Engineer: A valine in one of the target's loops lies against three aromatic rings of our starting minibinder. The target is lipocalin Cav p 2.0101-like isoform X1, from Manis.

Target: MLSNTGHSPSCCRRTAGTMKMRALLLTLLLGLVSANHEPASEDDYPSVSRIQSSGWKSSYCIPGDWYSVLKAANDTKKITENGELRFYIRRLRCSEGCDKINIDFYTKVNGICQTHSIESTKRENDTYEVDFKGKISFKFTVTSRGVLLIYAEHTDADGKKTVVTELLAKVPQIKKREYDNFKNFSQKKGITGEKIEDVTITDTCPLIVH

Starting binder: GPERFRVEFRGRRYYVDVYDDVRRVRIYDDRGRPAERVRVYAHGNRDEFDIYVYDEDDDDFNYERWRYNPDEQRRRR

This is the structural model for those sequences.
Amino acid sequence: MLSNTGHSPSCCRRTAGTMKMRALLLTLLLGLVSANHEPASEDDYPSVSRIQSSGWKSSYCIPGDWYSVLKAANDTKKITENGELRFYIRRLRCSEGCDKINIDFYTKVNGICQTHSIESTKRENDTYEVDFKGKISFKFTVTSRGVLLIYAEHTDADGKKTVVTELLAKVPQIKKREYDNFKNFSQKKGITGEKIEDVTITDTCPLIVH
Amino acid sequence: GPERFRVEFRGRRYYVDVYDDVRRVRIYDDRGRPAERVRVYAHGNRDEFDIYVYDEDDDDFNYERWRYNPDEQRRRR
């Protein structure tokens, strides 16, 4: 932790899976499974089934599974429950070079999750724009592993502007340091004295988007 | 009290306690001690939820996912 200064996230680096290790791991796993002796004790614990592991490999890249955790705004009614900007982010998908970013998210209407997928386009200074109930412009900042900070401006059809900050995380569980950093980030963006919303409390929507 | 589940992560066995609000979870190693290098998160409701087990210090931020769905498991039997 040599610096708390934010940086722009990269479009991505691919996970380095080595072919040498795959061949060795397969042989060892087969041998271990064959020699493995475990008590069959399903009755002692409720059954859970292994399902697909995460495909996202880097916490410093824009594309991947990301979950909304914290939001703040200079108009809190926009981000409280039933607010038009209370998003439950699930995934960011990039075109080549992240010139376009598709944002997959839910909103809730009367407790019912509504699926959205919208496409944003990169403008100058790594700022993205997208149409959603008006216009949203936004920019990413990376300050810690597995966390993305977002500064956004929403302009509604009447021209009213709202400043929003948001924290996304690879797992919707953050430490106090990350919360405090988000608070400082929001204050630097002009959101002072406003309540930070923890959207995970009301996030009843599926974690996997299809 | 919480309900305990057995999961695996990187070839090692762990025990996960899931509380009534599902989002409150604890993870223990195979010696019954709180896991130090492995973290856990759960999402869903009491009838169906997923458990995520991960190492936050991994450069690639990989996780394993486990699903609890007893109604689906009964139908498959």

Analyst: Every structure and outcome here is a computer prediction, not a measurement.

Engineer: The first step is Tyr52Phe. The binder's Tyr52, in strand 5, only grazes target Leu207 and Ile208.

Analyst: It is predicted to bind better. Phe52 settles against target Tyr67, Val171 and Pro172, a largely nonpolar patch that probably suits a ring without a hydroxyl. This becomes the parent sequence.

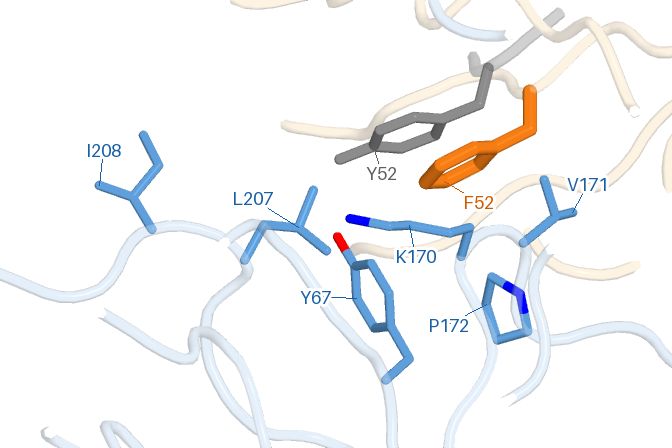
Tyr52Phe near target Tyr67, Val171 and Pro172, with the old side chain gray, the new orange and target residues blue. Here and below, any dashes link polar atoms that lie close in one sampled model; the text counts only contacts that most of the models share.

Engineer: What about Arg65Met? In strand 6, Arg65 pairs its backbone with target Ile51 and Gln52, salt-bridges Asp65 and hydrogen-bonds to Tyr67.

Analyst: Predicted affinity is about unchanged, so the parent sequence stays. Methionine keeps the pairing and reaches target Leu207 and Ile208, perhaps offsetting the lost polar bonds.

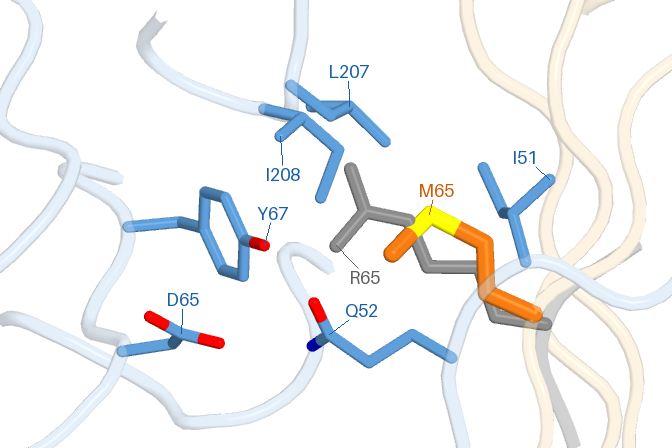
Arg65Met near target Ile51, Asp65 and Leu207.

Engineer: And Asp50His + Asp55Asn, in strand 5? Asp50 touches target Leu207, while Asp55 has no lasting contact.

Analyst: The pair is predicted to bind far better and is carried forward. His50 touches target Leu207 and Ile208, and Asn55 remains unengaged. Removing a charge beside nonpolar residues may help, but neither swap is isolated.

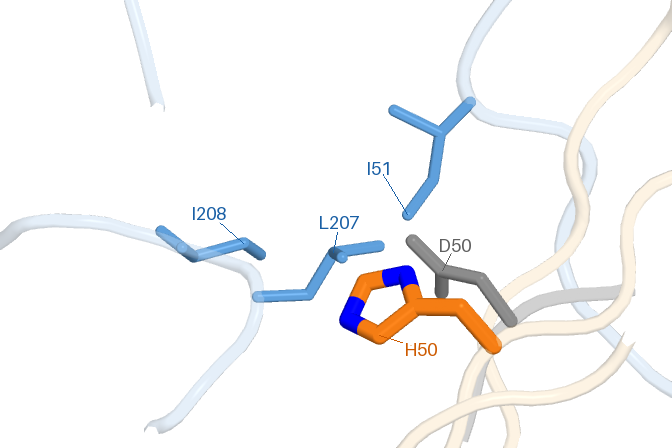
Asp50His near target Leu207 and Ile208.

Engineer: Next is Tyr41Phe + Gln73Arg. Tyr41, in strand 4, rests on target Pro172 and Gln173. Helical Gln73 touches target Pro46 and bonds to Ser47's backbone.

Analyst: Expect a large reduction in affinity. Phe41 keeps its contacts and adds target Val171, but Arg73 merely brushes Ser47. The lost hydrogen bond may matter, though either swap could be responsible.

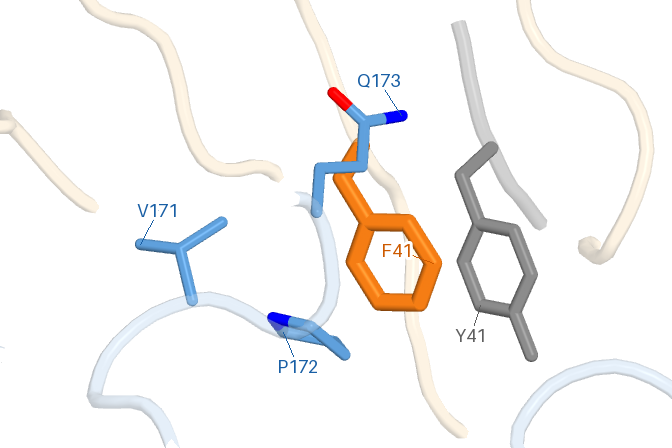
Tyr41Phe near target Val171, Pro172 and Gln173.

Engineer: How does His50Asn + Tyr63Met fare? His50 touches target Leu207 and Ile208. Tyr63, in strand 6, spans target Gln52, Ser54, Lys170 and Val171, hydrogen-bonding to the first two.

Analyst: It is predicted to bind worse. Asn50 loses target Ile208, and Met63 loses Gln52 and Lys170. Both replacements probably cover less surface than the rings.

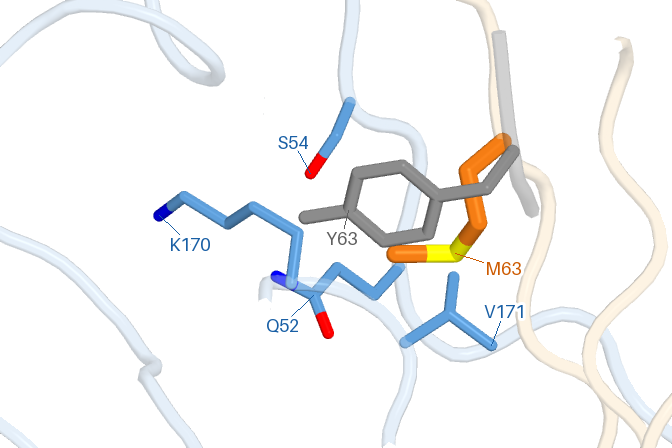
Tyr63Met near target Gln52, Ser54, Lys170 and Val171.

Engineer: Take Arg4Tyr + His43Gln. Arg4, in strand 1, leans on target Tyr45. His43, in strand 4, touches target Asp203 and Leu207 and bonds to Cys205's backbone.

Analyst: This is expected to reduce affinity sharply. No reliable pose emerges, so there are no new contacts to explain it.

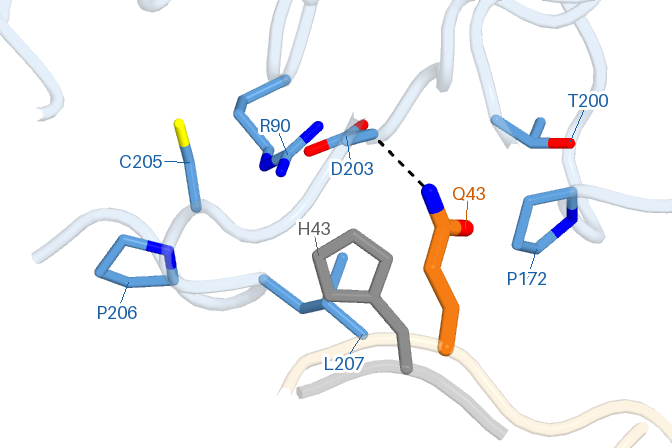
His43Gln near target Asp203, Cys205 and Leu207.

Engineer: What of Asn62Tyr? This strand 6 asparagine hardly reaches target Ser54 and Gly55.

Analyst: The variant is predicted to bind far worse, again without a trustworthy pose. A bulky ring might crowd the neighboring strand pairing, but that is conjecture.

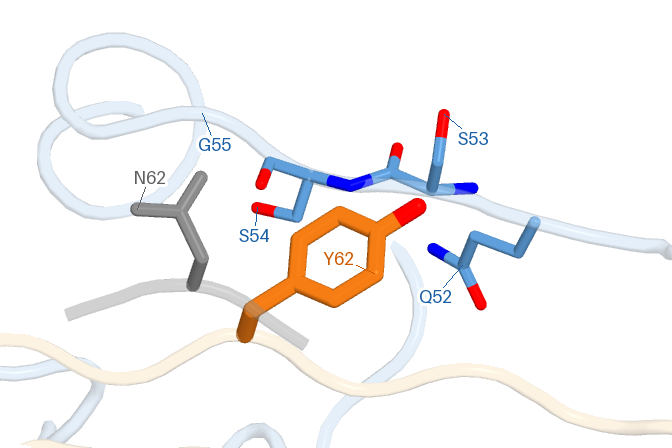
Asn62Tyr laid onto the earlier pose, near target Ser54 and Gly55.

Engineer: Then Glu3Ala + Tyr63His? Glu3, in strand 1, touches target Pro46, and Tyr63 spans the same four target residues.

Analyst: Predicted binding is much worse. Ala3 loses contact, while His63 keeps only target Lys170 and Val171. Both shorter side chains may reach too little of the target.

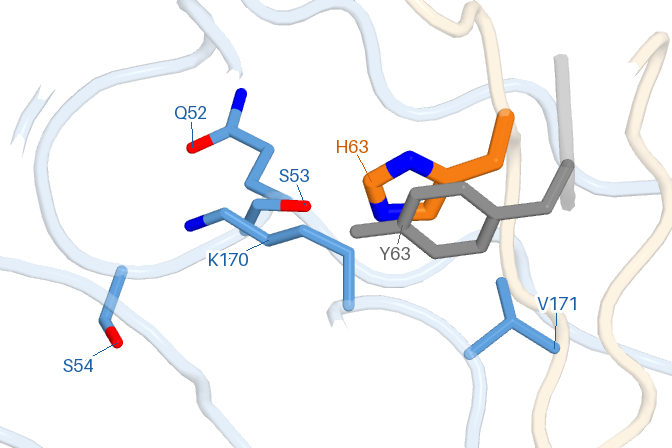
Tyr63His near target Gln52, Ser54, Lys170 and Val171.

Engineer: Consider Tyr54Gly + Tyr63Trp. Besides Tyr63's contacts, this involves Tyr54 in strand 5, which touches target Val171 and bonds to Gln173.

Analyst: Together they are expected to reduce affinity greatly. The pose shifts, Gly54 loses contact and Trp63 keeps only target Val171. All three replacements at 63 lose the bond to target Gln52, suggesting tyrosine fits specifically, though each comes with another swap.

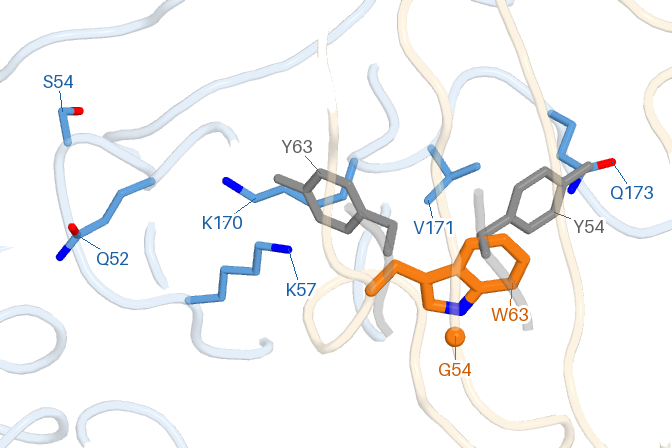
Tyr54Gly + Tyr63Trp near target Gln52, Val171 and Gln173.

Engineer: And Glu3Gln + Trp66Tyr? Glu3 touches target Pro46, and Trp66, in strand 6, lies across target Val48, Ser49 and Arg50.

Analyst: This step is expected to enhance affinity and gives the new parent sequence. Both replacements keep the same partners, so their contacts don't explain the gain. Elsewhere, binder Arg65 gains a bond to target Ile208's backbone.

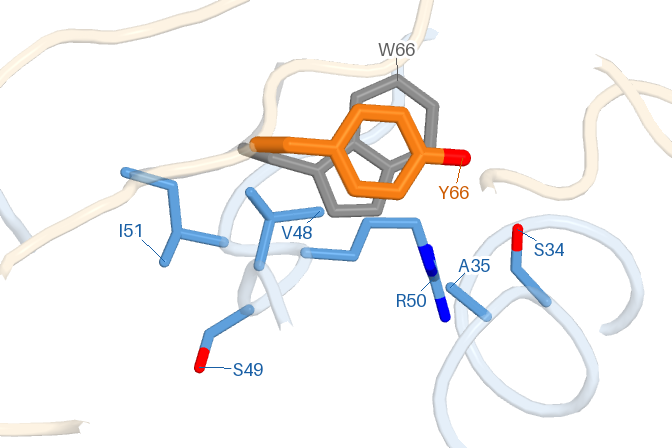
Trp66Tyr near target Val48, Ser49 and Arg50.

Engineer: Now Phe5Leu + Arg76Trp. Phe5, in strand 1, covers target Pro46 and Val48. Arg76, in the tail, hydrogen-bonds to target Ser47.

Analyst: The design is predicted to bind far worse. Leu5 keeps both partners, but Trp76 finds none. The smaller side chain or the missing bond could account for it.

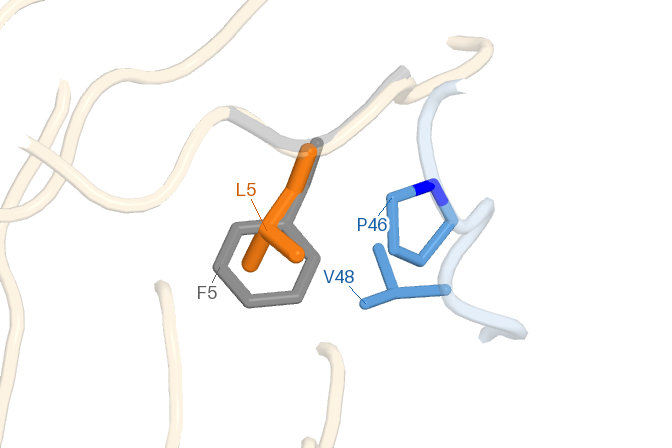
Phe5Leu near target Pro46 and Val48, with the old binder laid onto the new pose.

Engineer: What does Arg65Tyr do? Arg65 pairs with the target's strand, salt-bridges its Asp65 and bonds to its Gln52 and Ile208.

Analyst: It is expected to reduce affinity substantially. Tyr65 keeps the backbone pairing but loses the side-chain bonds. Unlike methionine, it gains no packing on target Leu207 and Ile208, so presumably nothing compensates.

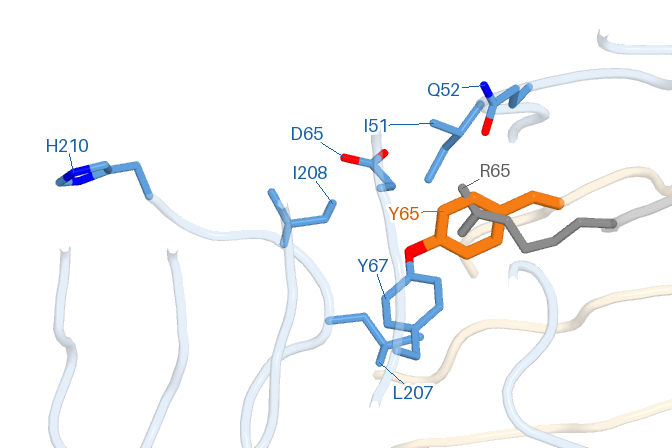
Arg65Tyr near target Asp65, Leu207 and Ile208.

Engineer: And Phe52His? Phe52 now contacts target Tyr67, Val171, Pro172 and Leu207.

Analyst: With histidine, the design is predicted to bind much worse. Of those partners only Val171 remains. Like tyrosine, this ring is probably too polar for the patch.

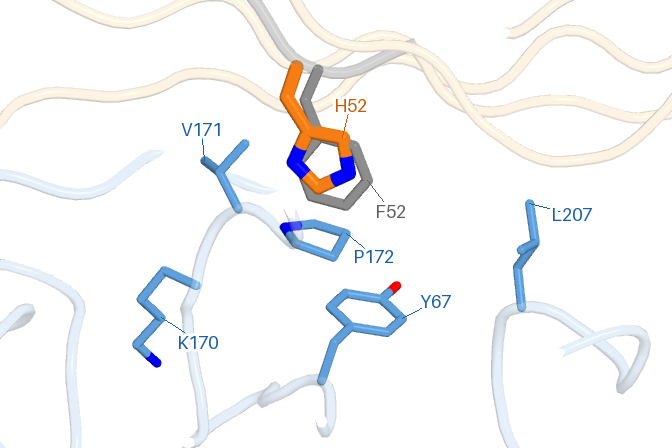
Phe52His near target Tyr67, Val171, Pro172 and Leu207.

Engineer: How about Glu8Asp + Phe61Met? Glu8, in strand 1, sits near the like-charged target Glu38. Phe61, in a loop, rests on target Arg145.

Analyst: Expected affinity falls steeply. Asp8 skims target Arg50, and Met61 touches Arg145, Gly146 and Val171. These contacts offer no clear explanation.

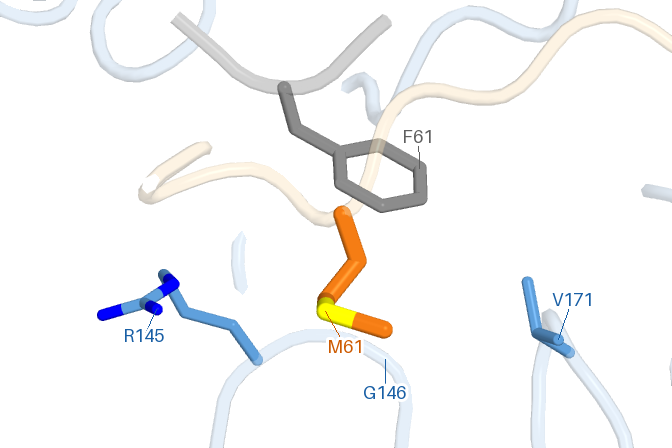
Phe61Met near target Arg145, Gly146 and Val171, with the old binder laid onto the new pose.

Engineer: Next, Ile51Ala + Glu64Gln. The binder's Ile51, in strand 5, grazes target Val48. Glu64, in strand 6, lies against target Arg50 and Ser53.

Analyst: That combination is predicted to bind worse. Ala51 loses contact, and Gln64 only brushes target Ser53. Attraction to target Arg50 may be missed, or alanine may weaken the binder's sheet.

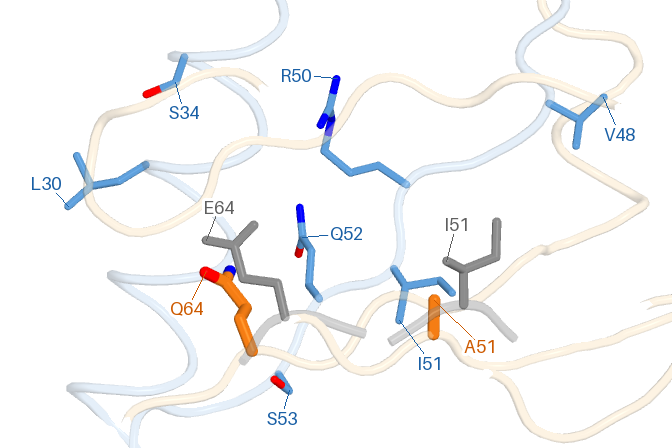
Ile51Ala + Glu64Gln near target Val48, Arg50 and Ser53.

Engineer: What about His43Ile? His43 still touches target Asp203 and Leu207 and bonds to Cys205's backbone.

Analyst: The swap is expected to reduce affinity heavily. Ile43 touches only target Tyr67, and its side chain cannot hydrogen-bond. Polar glutamine also fared poorly, albeit with another swap, so histidine's shape may count too.

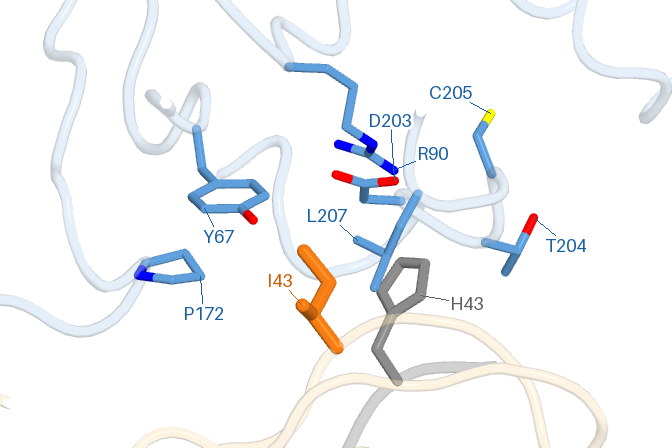
His43Ile near target Tyr67, Asp203, Cys205 and Leu207.

Engineer: Which design comes out best?

Analyst: The one carrying Glu3Gln + Asp50His + Tyr52Phe + Asp55Asn + Trp66Tyr. It is predicted to bind far better than the start, with a confidently modelled interface.

Final binder: GPQRFRVEFRGRRYYVDVYDDVRRVRIYDDRGRPAERVRVYAHGNRDEFHIFVYNEDDDDFNYERYRYNPDEQRRRR

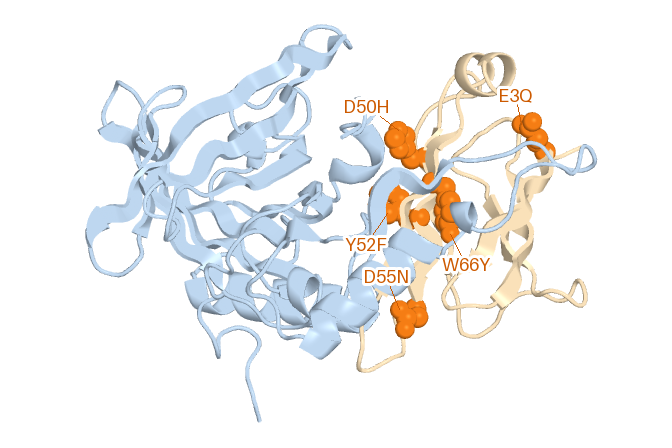
The final complex, with the target pale blue, the binder pale orange and changed side chains as orange spheres.

Engineer: So what does this target want?

Analyst: The predictions favor an edge strand whose backbone pairs with target Ser49, Ile51, Gln52 and Ser54. Beside it, they favor nonpolar Phe52 against target Tyr67, Val171, Pro172 and Leu207, with His43 bonding to target Cys205. Binder position 65 suits arginine for target Asp65, or, in an earlier parent sequence, methionine for nonpolar packing.

On evidence from paired swaps, they also favor His50 by target Leu207, hydrogen-bonding tyrosines at binder positions 54 and 63, and an aromatic ring at 66. They disfavor polar rings at binder position 52, tyrosine at 62 or 65, and isoleucine at 43.